# Side-chain swaps in a minibinder against an Acidianus infernus ATP-binding cassette protein

The target was an ATP-binding cassette domain-containing protein from Acidianus infernus, or possibly one domain of it: MLYYVPQKVSELTAYEFVLTARRPYVDFDYSKEDRKIALDALKEVGMLQFKDRLLTELSGGQLQKIYIARALASGANVLLFDEPTSNLDPKASSEVMRLLKRIGLYTNKAIIISIHGLTLAYRYSDIRTKNYGNRQD

The starting design was a minibinder of 74 residues: NLFIIIDRDEDYIFINVITSRDNKEAISTAREIIDISEKRFKAANYEILAKEEVVDSEDPDYLHNILAARKLPQ

Predicted complex (target, then binder):
């Protein structure tokens, strides 16, 4: 199942927002399992301690991690993130990218990210001579 | 099982499908994604610049399947 993650700020707490990913499965109220899934997703992105924080009180990087947690809680096996770090400073961008890579490689999910930039075409030219990877020797 | 980076602008597209080296099913899927993508880009008037399968130079547990393409004029 493919899940596209919208970029949207809400008036909810982090936990409440992540829990909304379970709405398609709910008959009348969220189950104990739905709530556990939401809390596990928050833990997986390192935001469990902020579960009661309002979304408006989070940094851009923290908020992005909450969007990722919501996507995880959805139960989708394939997650698509369109430019997931475009509005973040370099440190926050690096943290989000490492998180997405970890989730893609060490869970049963496939993570697809889209990024834009002429810089990336030039990086390919560099990769021809250095073997593509995340680090250089 | 799969971490896919799609890096593109108006004229270029770069796809990197990253898998663990010991996950044979993920590797097979990565190869399929690259092969299908190559066919689609050729049909869409792209020139294939690179198609490579390489072990990560910093972490030998990871395998990269890479496709780079450039859109031709017209």
């Amino acid at each position: 199942m493919l899940y596209y993650v919208p970029q949207k700020v809400s008036e909810l707490t982090a936990y409440e927002f992540v829990l909304t990913a379970r709405r398609p499965y709910v008959d009348f109220d969220y189950s104990k399992e739905d709530r556990k899934i939401a809390l596990d997703a928050l833990k997986e992105v390192g935001m469990l301690q902020f579960k009661d924080r309002l979304l408006t009180e989070l940094s851009g990087g923290q908020l992005q991690k909450i969007y990722i947690a919501r996507a995880l809680a959805s139960g989708a096996n394939v997650l698509l993130f369109d430019e997931p770090t475009s509005n973040l400073d370099p440190k926050a961008s690096s943290e989000v990218m490492r998180l997405l890579k970890r989730i893609g490689l060490y869970t049963n999910k496939a993570i697809i990210i889209s990024i834009h930039g002429l810089t990336l075409a030039y990086r390919y030219s560099d990769i021809r001579t250095k073997n593509y990877g995340n680090r250089q020797d | 099982n799969l971490f896919i980076i799609i890096d593109r602008d108006e004229d270029y597209i770069f796809i990197n499908v990253i898998t663990s080296r010991d996950n044979k099913e993920a590797i097979s899927t990565a190869r399929e994604i690259i092969d299908i993508s190559e066919k689609r880009f050729k049909a869409a008037n792209y020139e294939i610049l690179a198609k490579e399968e390489v072990v990560d130079s910093e972490d030998p547990d990871y395998l990269h399947n890479i496709l780079a393409a450039r859109k031709l004029p017209q």

The site centred on a target strand running from A110 to G117, beside a helix carrying L100, K101, G104 and L105. The binder's first strand paired with it through backbone hydrogen bonds from L2, I4, I6 and R8, while binder F3, I5 and D7 packed against target residues along the way.

All structures and effects on binding described here came from a structure prediction model, and none was measured in a laboratory. Each variant was made from, and compared with, the best design up to that point, called the baseline.

## N1K, S20G and Y62F

The variant combining N1K, S20G and Y62F was predicted to bind far more weakly. Binder N1 had made backbone hydrogen bonds to target G104, T107 and K109, while S20 had grazed target L105 and Y62 had lacked a steady partner. The variant could not be placed reliably on the target, so there were no new contacts to compare, and no single swap could be blamed.

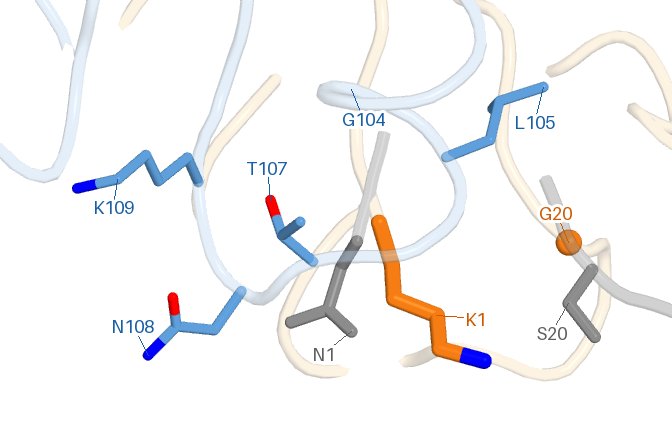
N1K and S20G near target G104, L105, T107 and K109, with old side chains in gray, new ones in orange and target residues in blue. Only one of the repeated predictions is pictured each time, with dashes for its possible hydrogen bonds; the text counts only contacts that most of the models share.

## R8K

R8K left computed binding about the same and was not kept. At the end of the binder's first strand, R8 had bonded through its backbone to target I115 and G117. The lysine's backbone bonded to target H116 instead, and the binder shifted, apparently into a comparable arrangement.

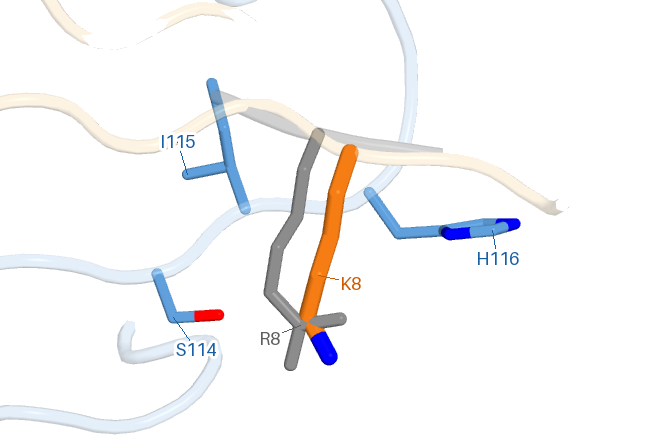
R8K beside target S114, I115 and H116.

## L2R, I6D and V55Y

With L2R, I6D and V55Y, the modelled interface deteriorated sharply. Binder L2 and I6 had rested against target A110 and I112, respectively, whereas V55 had made no lasting contact. No dependable binding position emerged afterwards. Placing two charges at hydrophobic positions in the pairing strand was a plausible cause, though the swaps were not tested separately.

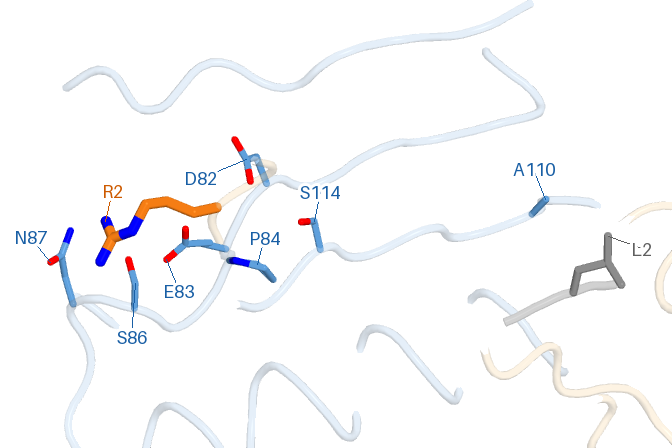
L2R overlaid on the baseline's pose, with target D82, E83, P84 and A110 among the residues drawn.

## I4N

I4N alone was predicted to destabilize the complex severely. Binder I4 had formed backbone hydrogen bonds with target I111 and I113 and packed against I112, but the variant's placement was uncertain. Asparagine is polar and less suited to strands than isoleucine, so it probably undermined both packing and pairing.

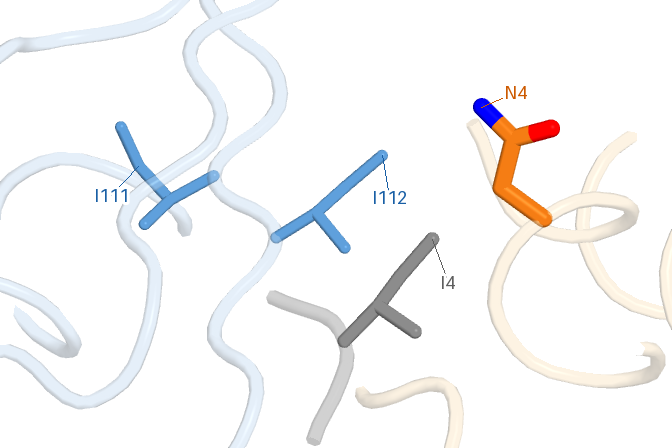
I4N superimposed on the baseline's pose, next to target I111 and I112.

## F3I, N16M and A50V

Computed binding went down steeply with F3I, N16M and A50V, leaving the starting design as the baseline. The ring of binder F3 had sat among target L100, K101, I111 and I113, while N16 and A50 had no regular partners. The variant gave no trustworthy complex. Loss of the ring was the obvious suspect, although the other swaps might have disturbed the binder's own sheet.

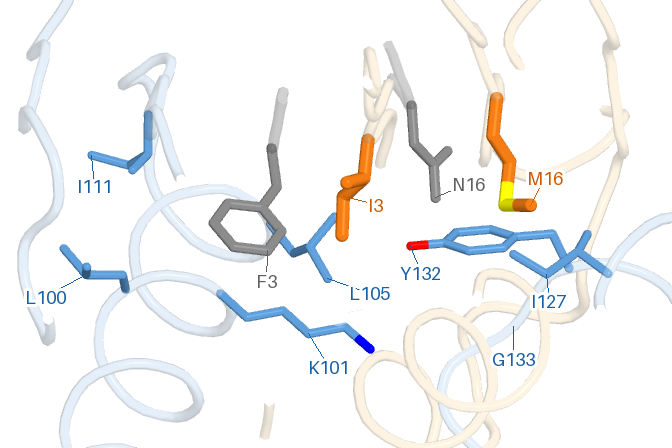
F3I and N16M laid onto the baseline's pose, with target residues including L100, K101, I111 and Y132.

## S57P, Y62L and A68L

Together, S57P, Y62L and A68L were predicted to boost binding greatly, and this variant became the baseline. None of the three original residues had touched the target consistently. Now P57, in a binder loop, lay against target I127 and K130, and L62, in the fourth strand, met target L105. L68 had no steady contact in this model.

The binder also shifted, bringing its F14 against target L120 and letting its E52 pack against and hydrogen-bond to target Y124. The gain may have come from this wider engagement of the target's helices, but the credit belonged to the swaps as a group.

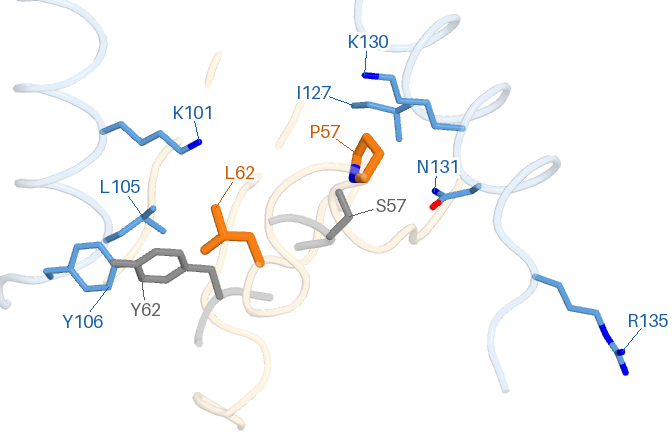
Y62L and S57P with target K101, L105, I127 and K130.

## E52S

E52S made little difference to predicted binding and was set aside. In the binder's third strand, E52 had contacted target Y124 and formed a salt bridge with R128. Serine lay against target R135 instead, which also bonded to the backbone of binder K51, while other contacts with target Y124 and N131 lapsed. Either the new contacts compensated or the old ones contributed little.

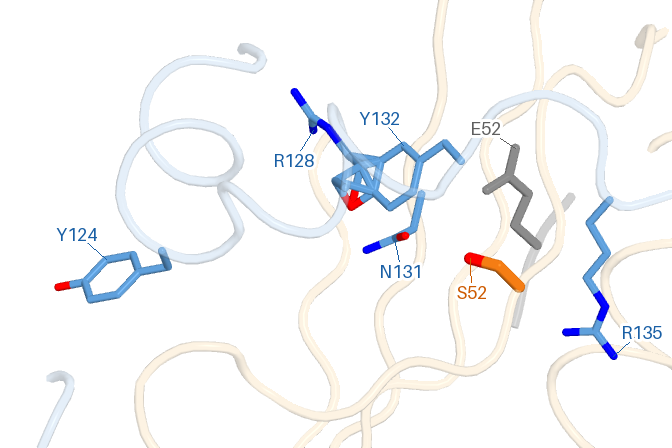
E52S among target Y124, R128, N131 and R135.

## R8S

The modelled interface was about as good with R8S, and the baseline kept its arginine. Both residues made the same backbone hydrogen bond to target I115. Taken with R8K, this suggested that neither length nor positive charge mattered much at binder position 8.

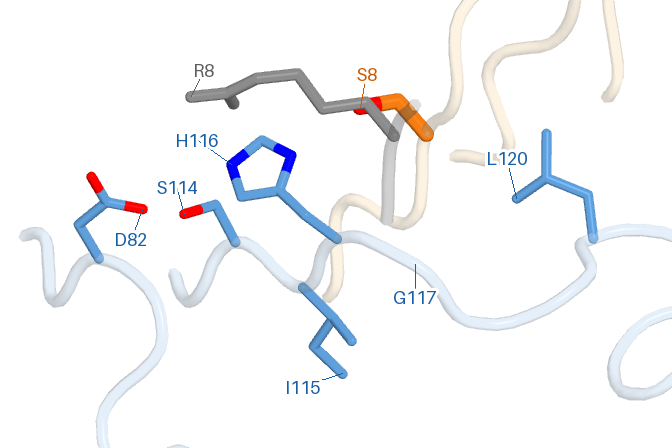
R8S alongside target S114, I115, H116 and G117.

## N1G

The N1G variant was predicted to bind more tightly and became the baseline. Glycine retained the backbone hydrogen bonds to target G104, T107 and K109, while binder H64 lost its contact with target I127. These contacts did not explain the gain. Glycine's flexibility may simply have let the binder's terminus make the same bonds with less strain.

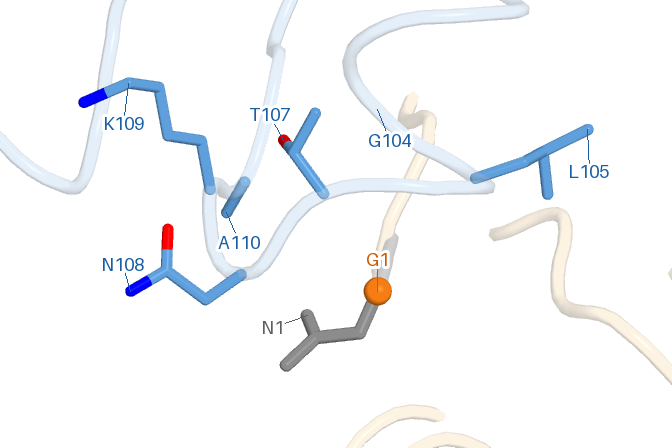
N1G beside target G104, T107, N108 and K109.

## G1D, I4L and Y12L

G1D, I4L and Y12L were predicted to diminish binding and were dropped. Binder D1 and L4 kept their predecessors' contacts, while position 12 moved from target L120 to L118. Binder D9 and I18 picked up contacts with target L118 and L105, respectively, but binder I6 came away from target I112. Looser packing along the paired strands was one possible reason, with no individual swap isolated.

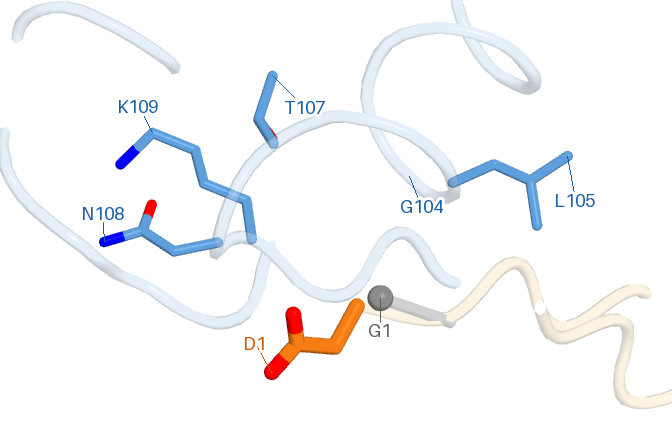
G1D near target G104, T107 and K109.

## P57N, I66L and L68F

Computed binding held roughly level with P57N, I66L and L68F, so the baseline stood. There, binder P57 had packed against target K130 and N131, I66 against Y124 and I127, and L68 against L120. In the variant, N57 only brushed its partners, L66 and F68 had no persistent ones, and binder R8 lost its backbone bond to target I115. The tolerance of these losses suggested that the contacts were peripheral.

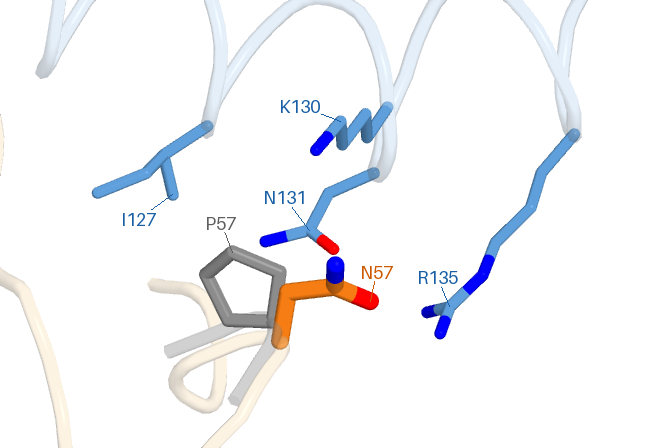
P57N with target I127, K130, N131 and R135.

## F3Q, D7W and R8T

The modelled interface deteriorated greatly under F3Q, D7W and R8T. Binder Q3 hydrogen-bonded to the backbone of target L100 and still touched K101 and I113, but lacked the ring's packing against L100 and I111. Binder W7 stayed against target I115, L120 and R123 without the aspartate's salt bridge to R123.

Binder T8 added hydrogen bonds to target H116 and G117, while packing was lost between binder I6 and target I112 and between binder E52 and target Y124. The added hydrogen bonds apparently could not make up for the lost packing and charge pairing.

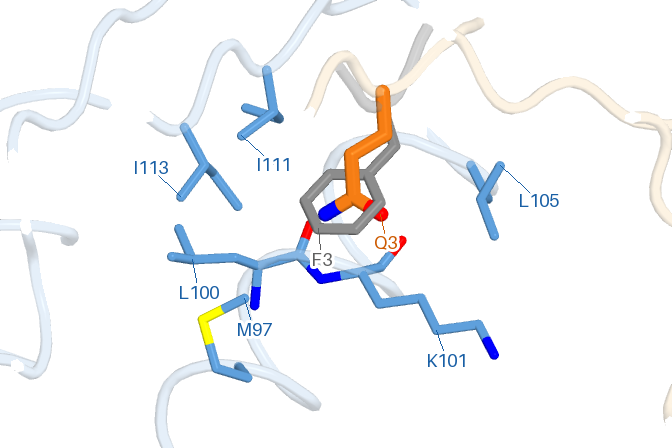
F3Q surrounded by target L100, K101, I111 and I113.

## I66T

I66T was predicted to leave binding essentially unchanged and was not adopted. Binder I66 had leaned on target Y124 and I127, whereas the smaller, more polar threonine held no steady contact. Binder A50 and E52 also let go of target Y124. As with E52S, contacts around this tyrosine seemed dispensable.

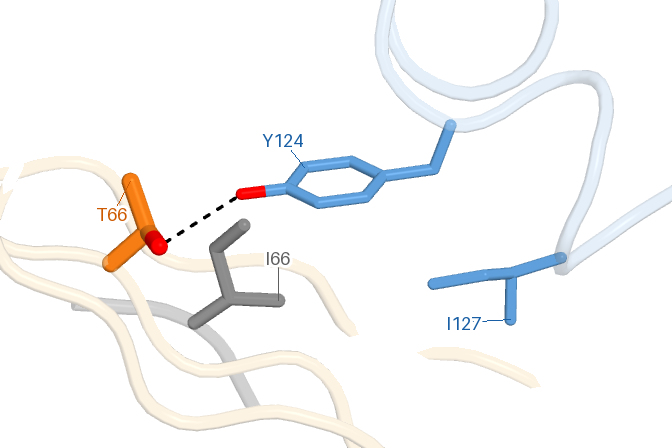
I66T near target Y124 and I127.

## I4P, Y12S and L62P

The variant carrying I4P, Y12S and L62P was predicted to bind more weakly and was discarded. Binder P4 lost the isoleucine's contacts with target I111, I112 and I113. Position 12 traded packing against target L120 for a backbone bond to G117, and position 62, previously settled against target L105, only skimmed K101 and L105.

Proline lacks the backbone amide hydrogen used in strand pairing, which probably contributed. The binder also sat differently on the target, so the size of the loss said little about any one position.

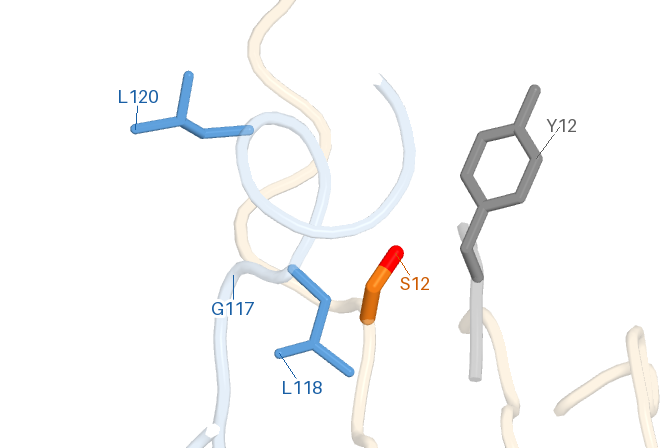
Y12S with target G117, L118 and L120.

## I4F

On its own, I4F sent computed binding sharply down. Phenylalanine kept the backbone bonds to target I111 and I113 and still touched I112. However, binder I6 lost its packing against I112, and binder E58 lost a salt bridge with target K130. The bulky ring may have crowded its neighbours. Since asparagine had also fared poorly, position 4 seemed to need a particular shape as well as a hydrophobic side chain.

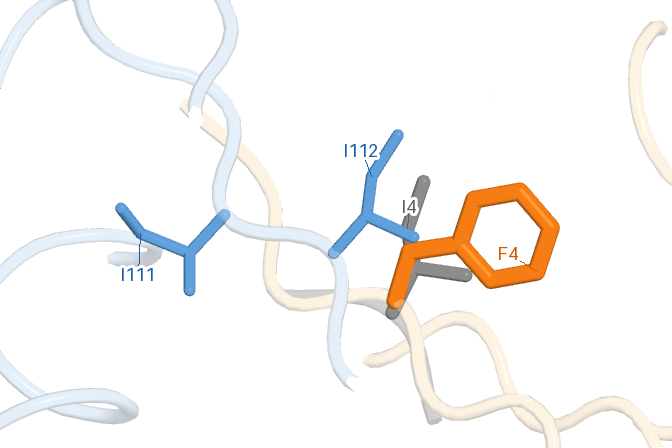
I4F against target I111 and I112.

## F3Q

As a single swap, F3Q was predicted to destabilize the complex greatly. Binder F3 had filled the space between target L100, K101, I111 and I113, and with glutamine the binder could not be positioned with any confidence. This swap was therefore enough for a large predicted loss without D7W or R8T, probably because a flexible amide substitutes poorly for a ring in a mostly hydrophobic pocket.

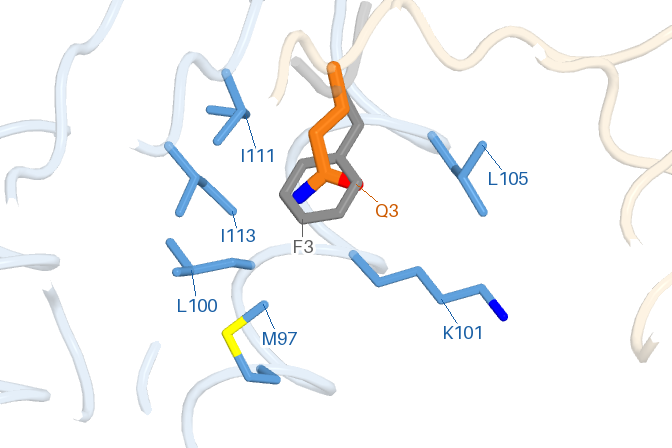
F3Q amid target M97, L100, K101, L105, I111 and I113.

## D7P

With D7P, the binder was predicted to bind much more weakly, and the baseline again stayed in place. Binder D7 had lain against target I115, L120 and R123, forming a salt bridge with the arginine. The proline variant had no reliable docking position. Besides removing the charge, proline probably distorted the pairing strand, although the two effects could not be separated.

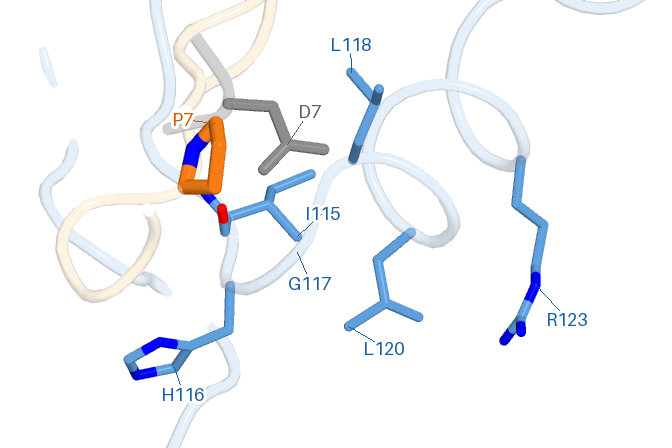
D7P near target I115, G117, L120 and R123.

## S20R

S20R was predicted to stabilize the complex and was carried forward. In the binder's second strand, serine had scarcely reached target L105, whereas arginine packed against both L105 and Y106. Binder D7 also gained a hydrogen bond to the backbone of target G117. Arginine can lay its long chain and flat tip against aliphatic and aromatic groups, so reach was a likelier explanation than charge pairing.

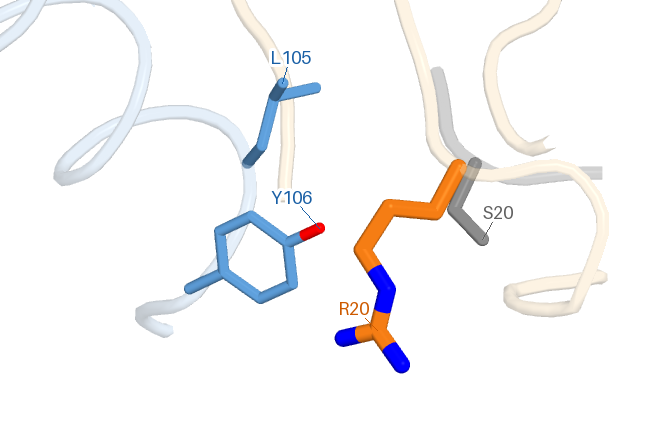
S20R beside target L105 and Y106.

## The best design and what the target wants

The best design carried N1G, S20R, S57P, Y62L and A68L. It was predicted to bind far more tightly than the starting design, and its interface was modelled with confidence.

Its sequence was: GLFIIIDRDEDYIFINVITRRDNKEAISTAREIIDISEKRFKAANYEILAKEEVVDPEDPDLLHNILLARKLPQ

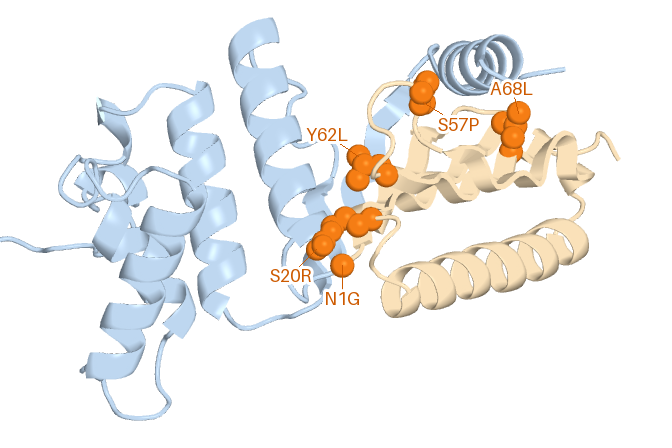
The whole final complex, with the target in pale blue, the binder in pale orange and the side chains that differ from the start as orange spheres.

Above all, the predictions favored an intact first binder strand paired with target I111 to I115. Single swaps gave the clearest support for an aromatic F3 between the target's helix and strand, and for a compact, branched I4 against target I112. Hydrophobic residues at binder positions 2 and 6 also appeared useful, though they were changed only in combination, and aspartate was favored over proline at position 7.

Around that strand, the predictions favored glycine at binder position 1 and the long arginine at position 20, reaching target L105 and Y106. Binder L62 also met L105, but its benefit was seen only together with P57 and L68. Binder positions 8, 52, 57, 66 and 68 tolerated replacement, even when contacts disappeared.

The predictions argued against polar residues at the first strand's hydrophobic positions, a bulky ring at position 4, and proline within that strand.